Side-chain replacements in a minibinder against a sigma factor domain

A helical surface that mixes nonpolar side chains with charged ones poses a problem of compensation: a binder must displace water from the former without burying the latter unpaired. Such a site was presented by the target studied here, an RNA polymerase sigma factor 70 region 4 type 2 domain-containing protein from Planctomycetia. All structures, and all verdicts on whether binding rose, fell or held, came from computation rather than measurement.

Target sequence: MTPEMLANLISAHAAPLVLFARQWCALPDDVVQEAFVQLHLQQPPPDDPVAWLYRVVRNRAVSASRSDRRRRDRESRRAVDAGWFQPAPDGDRLDRIAAMDALQELPLPEREIIIAHLWGGLTFAQIGGLVDCSAATAFRRYQTALQQLRTRLGVSCPNSN

Starting binder: MFEIEDIDYNYTTYNTPSKIKVSKVKSDDYTIIFRIFRAYLGDDGRPYYIFILKYEDKDGNTKTHTVSHNIDDDLYEDLLKLLK

Predicted complex (target, then binder):
């Protein structure tokens, strides 16, 4: 794997992978950082680097979840000494908060399928491999999770036609 | 062939300089410096992450990418579009 390929993967996938990892652990940044380092060390490179990243991150985030409750306090004290700054409030913050809160209200198995498909771009076959179910089961769970989100957010099905 | 090491990197955010540890990945043709870290809290109490990525080819051409802010802010619009 070339450094250019690694840089492109980081640019495209680091943020979704942090979102994915923090469903289990409190300090997802270290988990995601290490996964990209390990990806670059693979010889030969994996055939499907994105699916590989999601597998590695999932396994490490699950493993880290117990330890991270103790470590979270220590890592918070080590935030970069760059001066704390709060961004100005966003005019659409309430809708954003409601959408992400609805996602957090889903059971974890459904949340990971939504995140892996929507932002990770994984096919339902790849998701089935990730969570140990069939592609058809992954698809049905994804559709059920979307309907639960629509209901929680008050978004009705279109009556189009 | 490649080499991987952690190095000191000078980083300035919000007019405050600091040194942080970043991963450096080097091969014959390219160098990458990257770090993902929890940087600060937003007004909603959520942690914001900074992604430092600098890439340089052997001819000295560079591309620098630094993304900060709440990751959720960039992703929630995709969720809302999907739900409509």
């Amino acid at each position: 794997m070339t450094p250019e390929m690694l840089a492109n993967l980081i640019s495209a996938h680091a943020a979704p992978l942090v979102l994915f990892a923090r469903q289990w652990c409190a300090l997802p940044d270290d988990v995601v950082q290490e996964a990209f380092v390990q990806l670059h060390l693979q010889q030969p490179p994996p055939d499907d680097p994105v699916a590989w990243l999601y597998r590695v991150v999932r396994n490490r985030a699950v493993s880290a979840s117990r330890s991270d409750r103790r470590r979270r306090d220590r890592e918070s004290r080590r935030a970069v000494d760059a001066g704390w700054f709060q961004p100005a409030p966003d005019g659409d913050r309430l809708d954003r908060i409601a959408a992400m809160d609805a996602l957090q209200e889903l059971p974890l198995p459904e949340r990971e399928i939504i995140i892996a498909h929507l932002w990770g771009g994984l096919t339902f076959a790849q998701i089935g491999g990730l969570v140990d179910c069939s592609a058809a089961t992954a698809f049905r769970r994804y559709q059920t999770a979307l309907q639960q989100l629509r209901t929680r957010l008050g978004v009705s099905c279109p009556n189009s036609n | 062939m490649f080499e991987i090491e952690d190095i000191d990197y000078n980083y300035t955010t919000y007019n405050t300089p600091s040194k942080i540890k970043v991963s450096k990945v080097k091969s014959d043709d390219y160098t990458i410096i990257f770090r993902i870290f929890r940087a600060y809290l937003g007004d909603d109490g959520r942690p914001y992450y900074i992604f430092i990525l600098k890439y340089e080819d052997k001819d000295g051409n560079t591309k620098t990418h630094t993304v900060s802010h709440n990751i959720d802010d960039d992703l929630y619009e995709d969720l809302l579009k999907l739900l409509k």

The 84-residue binder laid a β-sheet and a C-terminal helix against the target. Each trial altered the best binder found up to that point, termed the parent sequence, and was compared with it.

Trial 1. Valine in place of Ile20, together with glutamine in place of Arg38, had a negative predicted effect. In the binder's sheet, Ile20 had made no stable target contact, while Arg38 had a backbone hydrogen bond to target Asp29. The variant could not be placed reliably on the target, so neither replacement could be singled out.

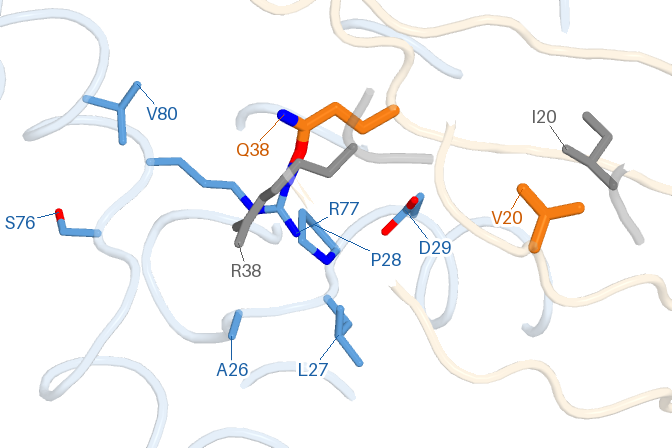
Glutamine in place of Arg38 and valine in place of Ile20, with old side chains in gray, new ones in orange and target residues, including Pro28, Asp29 and Arg77, in blue. Dashes in these pictures mark polar contacts in a single prediction; the description keeps to bonds found in a majority of the models.

Trial 2. With phenylalanine in place of His69, the predicted effect was positive. The histidine, in the fifth strand, had found no lasting partner, whereas phenylalanine lay against target Ala14, Ala15 and Val18. These small nonpolar side chains probably suited a hydrophobic ring better than a polar imidazole, although neighbouring contacts also shifted. The variant became the parent sequence.

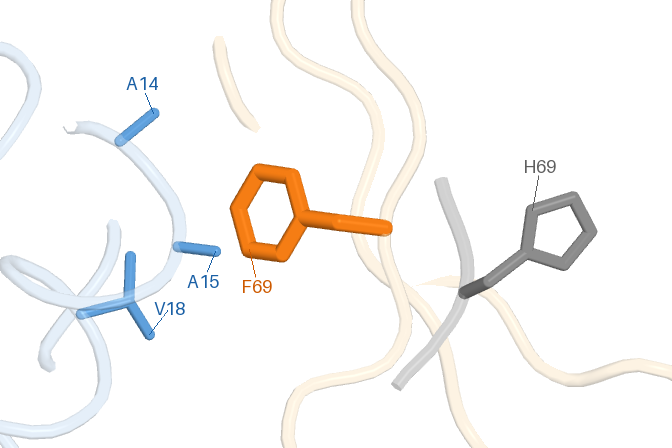
Phenylalanine in place of His69 beside target Ala14, Ala15 and Val18, with the old binder superimposed on the new pose.

Trial 3. Alanine in place of Leu79 gave a negative predicted effect. From the binder's helix, leucine had reached target Ala99 and Leu118; alanine met only Trp119. Binder Leu75 also lost its hold on target Ala15 and Pro16. A methyl group was presumably too small to fill this nonpolar space.

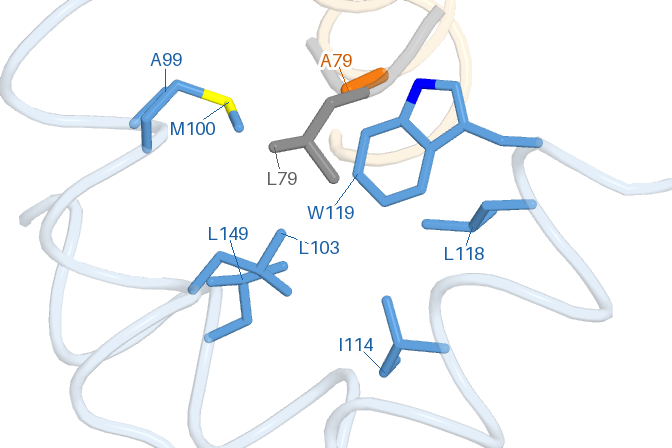
Alanine in place of Leu79, shown with target Ala99, Leu103, Leu118 and Trp119.

Trial 4. The predicted effect of methionine in place of Leu75 was neutral. This helix position kept its contacts with target Ala15, Pro16, Leu19 and Trp119 and added a backbone hydrogen bond to Trp119. A flexible nonpolar chain of similar volume apparently served equally well, and leucine was retained.

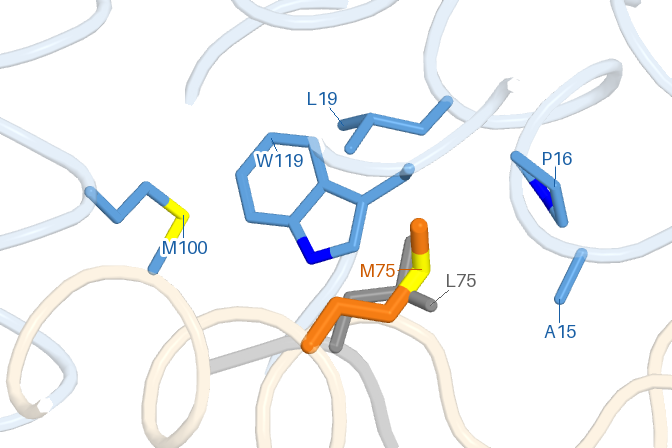
Methionine in place of Leu75 among target Ala15, Pro16, Leu19 and Trp119.

Trial 5. Methionine in place of Phe2 and leucine in place of Ser23 were jointly neutral in their predicted effect. The binder's N-terminal loop still rested on target Leu41. In the second strand, serine's hydrogen bond to target Gln33 gave way to leucine packing against Gln33, Glu34 and Val37, perhaps an even exchange. Neither replacement was kept.

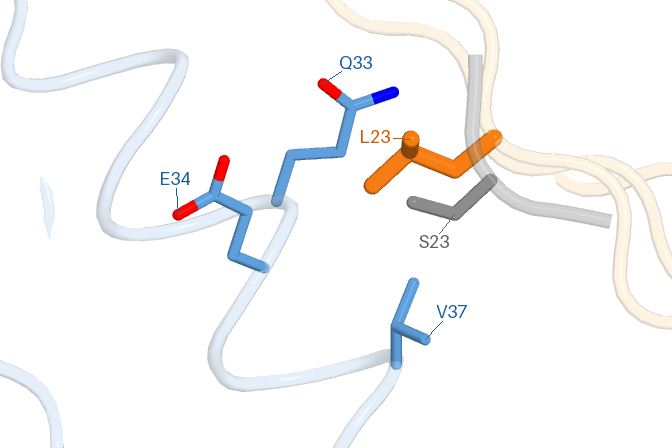
Leucine in place of Ser23 next to target Gln33, Glu34 and Val37.

Trial 6. Arginine in place of Lys84 had no appreciable predicted effect. The binder's terminal lysine had only grazed target Arg150, and arginine only grazed Pro158. Exchanging basic side chains at the fringe of the site seemed immaterial, and lysine stayed.

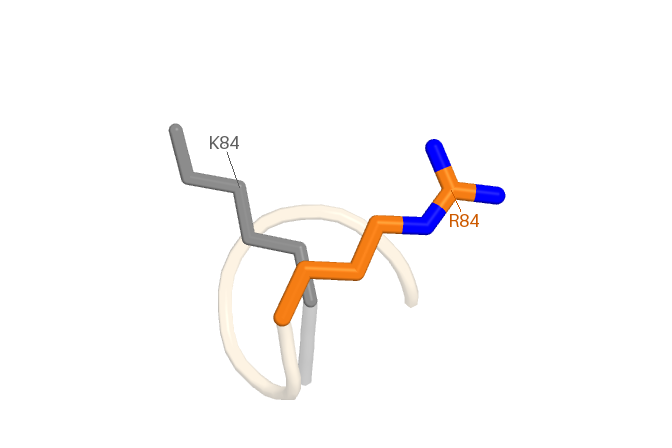
Arginine in place of Lys84, with no target residue near enough to be drawn.

Trial 7. For asparagine in place of Phe69, the prediction was negative. The short amide touched target Ala15 but relinquished Ala14 and Val18. Taken with the earlier histidine, this suggested that the patch favoured a broad nonpolar face over a polar group.

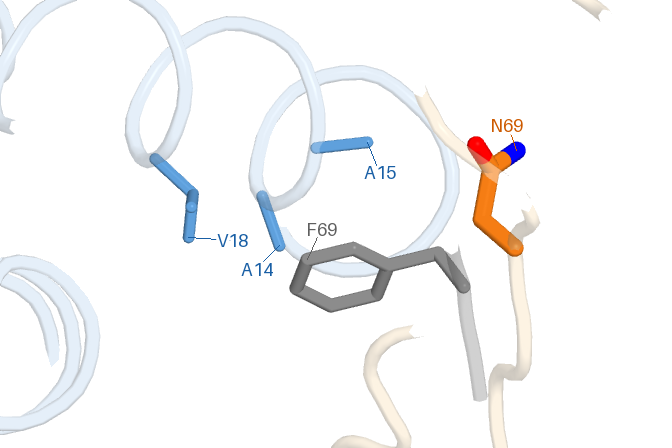
Asparagine in place of Phe69 opposite target Ala14, Ala15 and Val18.

Trial 8. Leucine in place of Phe51, combined with aspartate in place of Tyr76, had a strongly negative predicted effect. In the parent sequence, Phe51 of the fourth strand had contacted target Ile10, Ala14 and Phe36, and Tyr76 of the helix had lain against target Arg96 and Met100. No dependable pose was obtained for the variant. Losing aromatic packing was a plausible cause, but the share of each replacement was unknown.

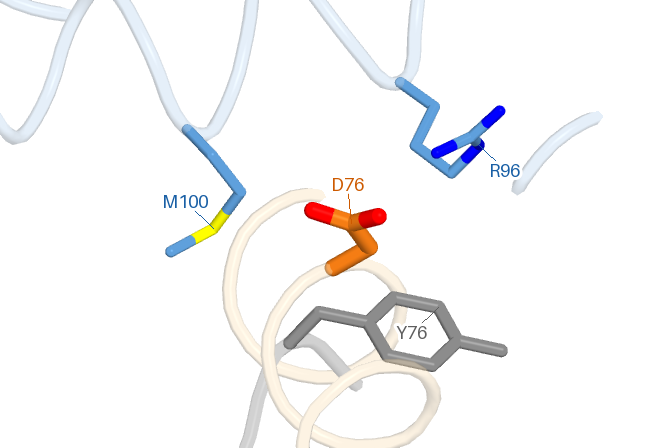
Aspartate in place of Tyr76, shown with target Arg96 and Met100.

Trial 9. Tryptophan in place of Leu79 proved neutral in predicted effect. The indole kept target Ala99, gave up Leu118 and reached Leu103, Trp119 and Leu149, while binder Asp78 lost its hydrogen bond to target Trp119. The space that alanine had seemed to underfill thus tolerated extra bulk without rewarding it, and leucine remained.

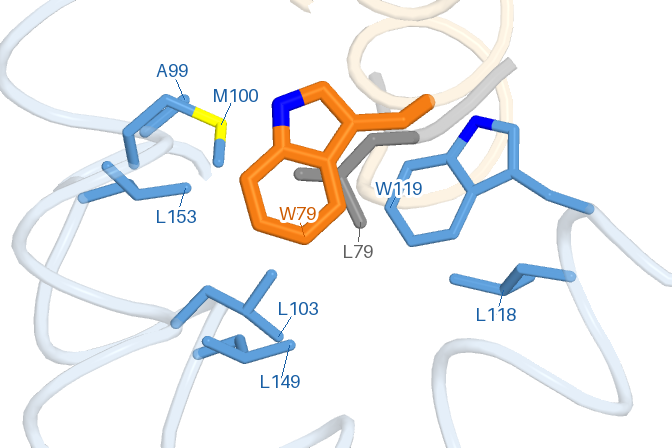
Tryptophan in place of Leu79 among target Ala99, Leu103, Trp119 and Leu149.

Trial 10. The predicted effect of methionine in place of Arg35 was negligible. Arginine, in the third strand, had only brushed target Gln33, whereas methionine packed against target Leu6, Phe36 and Val37. Binder Lys21 and Ser23, however, lost their hydrogen bonds to target Gln33, which may have cancelled the gain. The replacement was set aside.

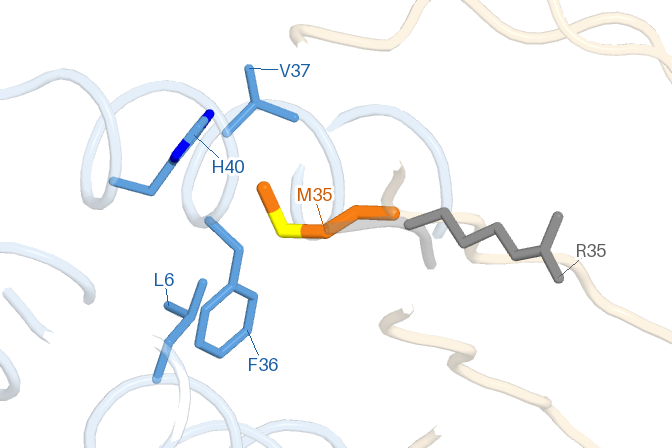
Methionine in place of Arg35 near target Leu6, Phe36 and Val37, with the old binder superimposed on the new pose.

Trial 11. Isoleucine in place of Leu83 had a neutral predicted effect. At the end of the binder's helix, it traded target Leu146 for Leu153 while preserving the packing against Leu149 and Arg150 and the backbone hydrogen bond to Arg150. Either isomer appeared to suit this leucine-rich surface, and the parent sequence stood.

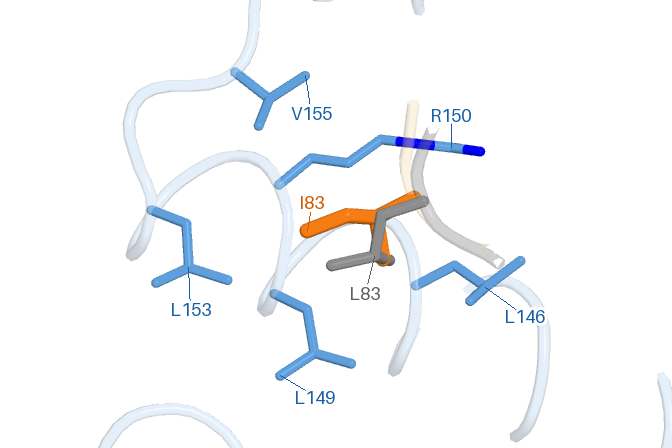
Isoleucine in place of Leu83 beside target Leu146, Leu149, Arg150 and Leu153.

Trial 12. A positive predicted effect followed from arginine in place of Lys21. This second-strand position kept its backbone hydrogen bond to target Gln33 but lost a salt bridge to target Glu34. Binder Tyr30 and Phe34 gained hydrogen bonds to target His40 and Gln33, respectively, yet both bonds had also appeared in neutral trials, so the contacts did not explain the improvement. Arg21 was carried forward.

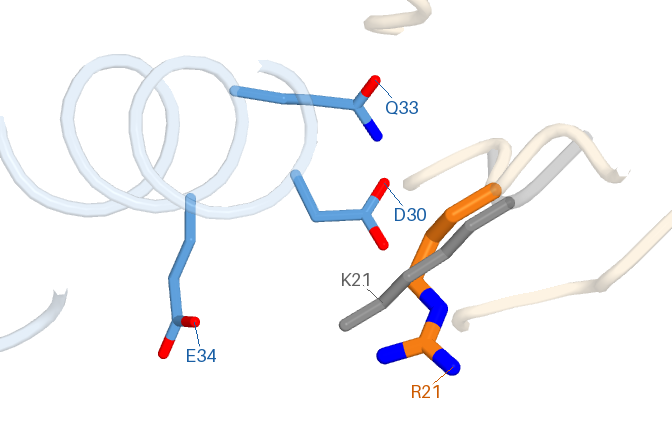
Arginine in place of Lys21 near target Asp30, Gln33 and Glu34.

Trial 13. With valine in place of Leu75, the predicted effect was negative. Valine held target Leu19 and Trp119 and picked up Met100, but no longer reached Ala15 or Pro16. Nearby, binder Ile71 and Asp72 lost packing against target Arg22 and Met100, respectively. Since methionine had been tolerated, valine's shorter reach or its β-branching, which is unfavourable in helices, was the likely fault.

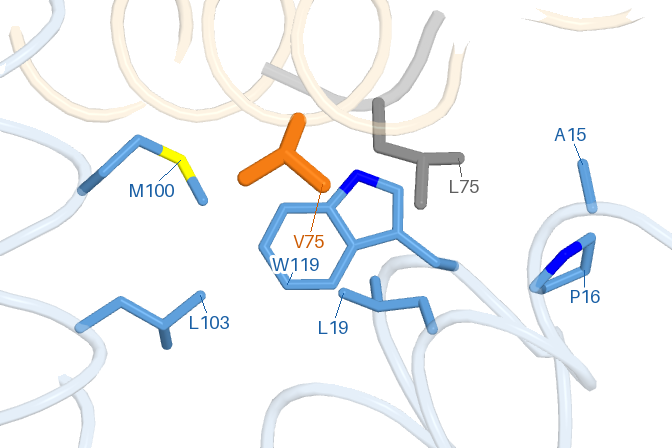
Valine in place of Leu75, shown with target Ala15, Pro16, Leu19, Met100 and Trp119.

Trial 14. Arginine in place of Lys19 was predicted to have essentially no effect. The lysine, in the second strand, had lacked a consistent partner, and arginine formed a salt bridge with target Asp30. Meanwhile binder Arg46 lost its salt bridge to target Asp101 and came near the like charge of Arg96, possibly offsetting the new pair. Lysine was kept.

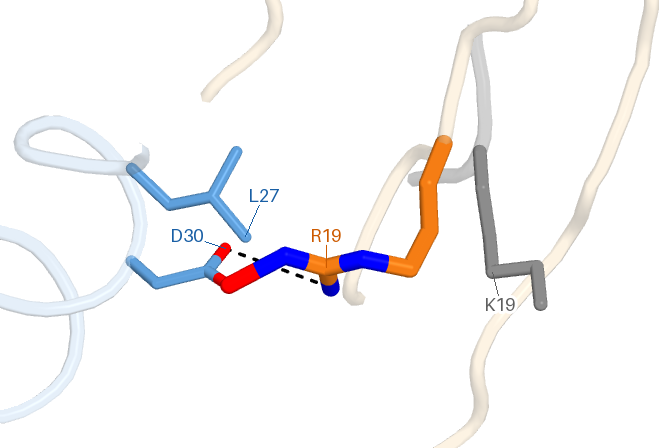
Arginine in place of Lys19 next to target Leu27 and Asp30.

Trial 15. Aspartate in place of Gly45 and valine in place of Leu75 together gave a negative predicted effect. Glycine, in the fourth strand, had no regular target contact, and aspartate scarcely reached target Gln86. Valine again surrendered target Ala15 and Pro16. As valine alone had been unfavourable, it probably accounted for the decline.

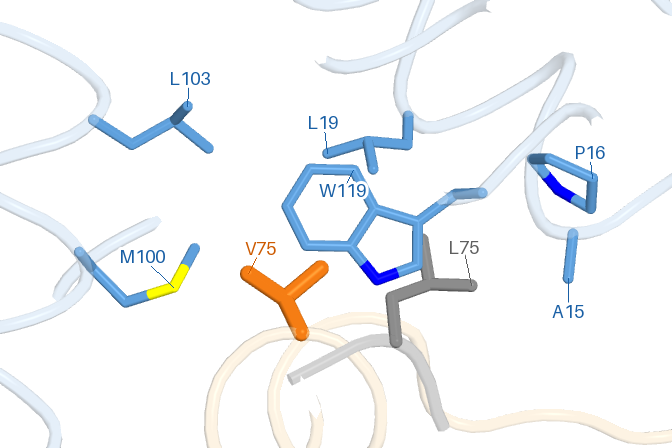
Valine in place of Leu75 in the double variant, with target Ala15, Pro16, Leu19 and Trp119.

Trial 16. Isoleucine in place of Leu83, now tested in the parent sequence bearing Arg21, was again neutral in predicted effect. It exchanged target Leu146 for Leu153 as before and retained Leu149 and Arg150, consistent with a surface indifferent between the isomers. It was not adopted.

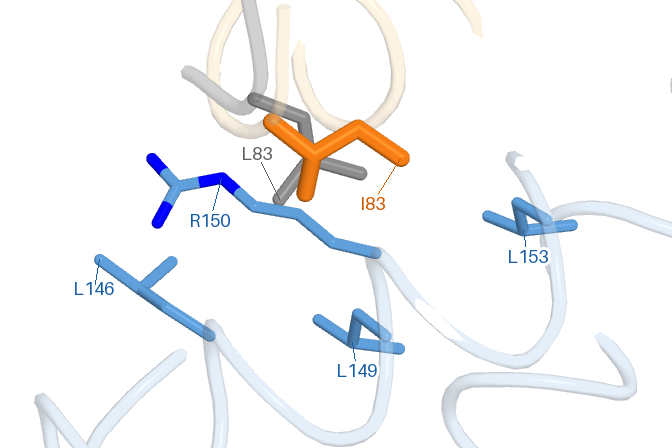
Isoleucine in place of Leu83 against target Leu146, Leu149, Arg150 and Leu153.

Trial 17. The predicted effect of glutamine in place of Phe51 was strongly negative. The ring had sat against target Ile10, Ala14 and Phe36, and without it no convincing complex was modelled. Because this replacement was made alone, it isolated the importance of the position. A polar amide presumably could neither supply the ring's packing nor repay the cost of its own burial.

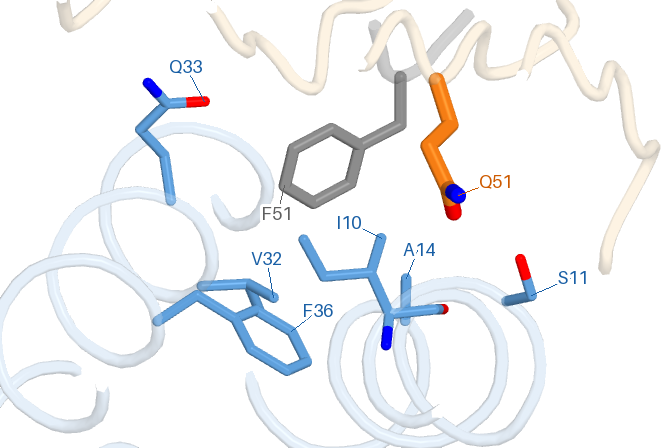
Glutamine in place of Phe51, shown with target Ile10, Ala14 and Phe36.

Trial 18. Lysine in place of Val67, paired with isoleucine in place of Leu83, had a positive predicted effect. In the fifth strand, valine's packing against target Ile10 and Ser11 gave way to a hydrogen bond from lysine to the Ser11 backbone, and binder Phe34 regained contact with Ile10. Isoleucine made its earlier contacts and also reached target Val155. Its neutrality alone pointed to the lysine or to the combination, but lysine was never tested separately. Both replacements were carried forward.

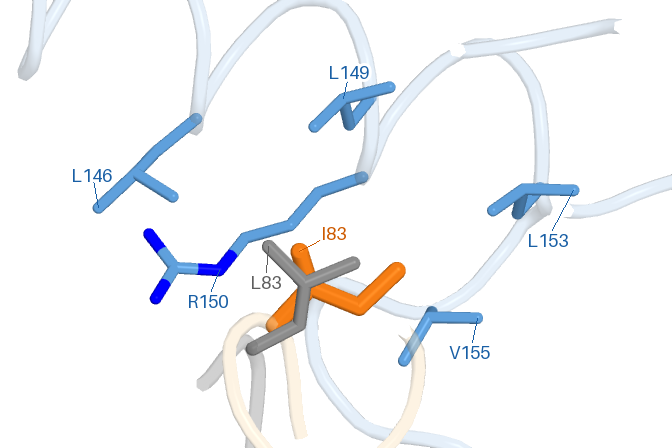
Isoleucine in place of Leu83 in the double variant, with target Leu149, Arg150, Leu153 and Val155.

This variant was the best overall. It carried Arg21, Lys67, Phe69 and Ile83, had a confidently modelled interface, and was predicted to bind far better than the starting binder.

Final binder: MFEIEDIDYNYTTYNTPSKIRVSKVKSDDYTIIFRIFRAYLGDDGRPYYIFILKYEDKDGNTKTHTKSFNIDDDLYEDLLKLIK

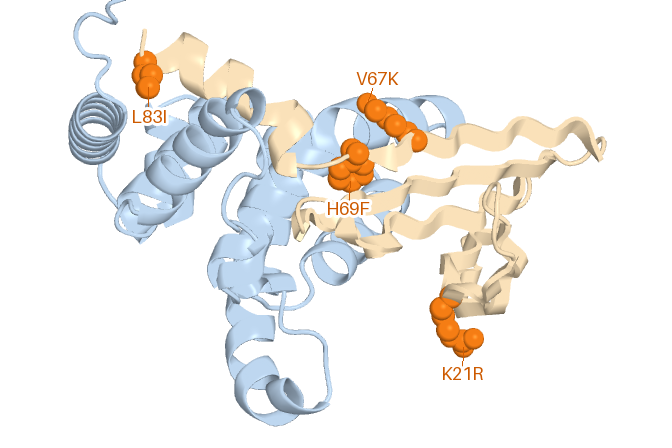
The final complex, with the target in pale blue, the binder in pale orange and the side chains that differ from the start as orange spheres.

Overall, the predictions favoured aromatic side chains on the binder's sheet: phenylalanine at position 51 near target Ile10, and at position 69 over target Ala14, Ala15 and Val18. Binder Phe34 packed extensively against target Leu6, Ile10, Phe36 and Val37, although it was never varied. On the binder's helix, they favoured nonpolar side chains of sufficient reach: leucine or methionine at 75, spanning target Ala15 to Trp119; leucine or tryptophan at 79, against target Ala99; and leucine or isoleucine at 83, beside target Leu149 and Arg150. Among polar residues, they favoured Arg21, for unclear reasons, and Lys67 in the company of Ile83. Added contacts at binder positions 19, 23 and 35 brought no net predicted gain. The choices to avoid, according to the predictions, were polar side chains at 51 and 69, short ones at 75 and 79, and the pairings of Val20 with Gln38 and Leu51 with Asp76.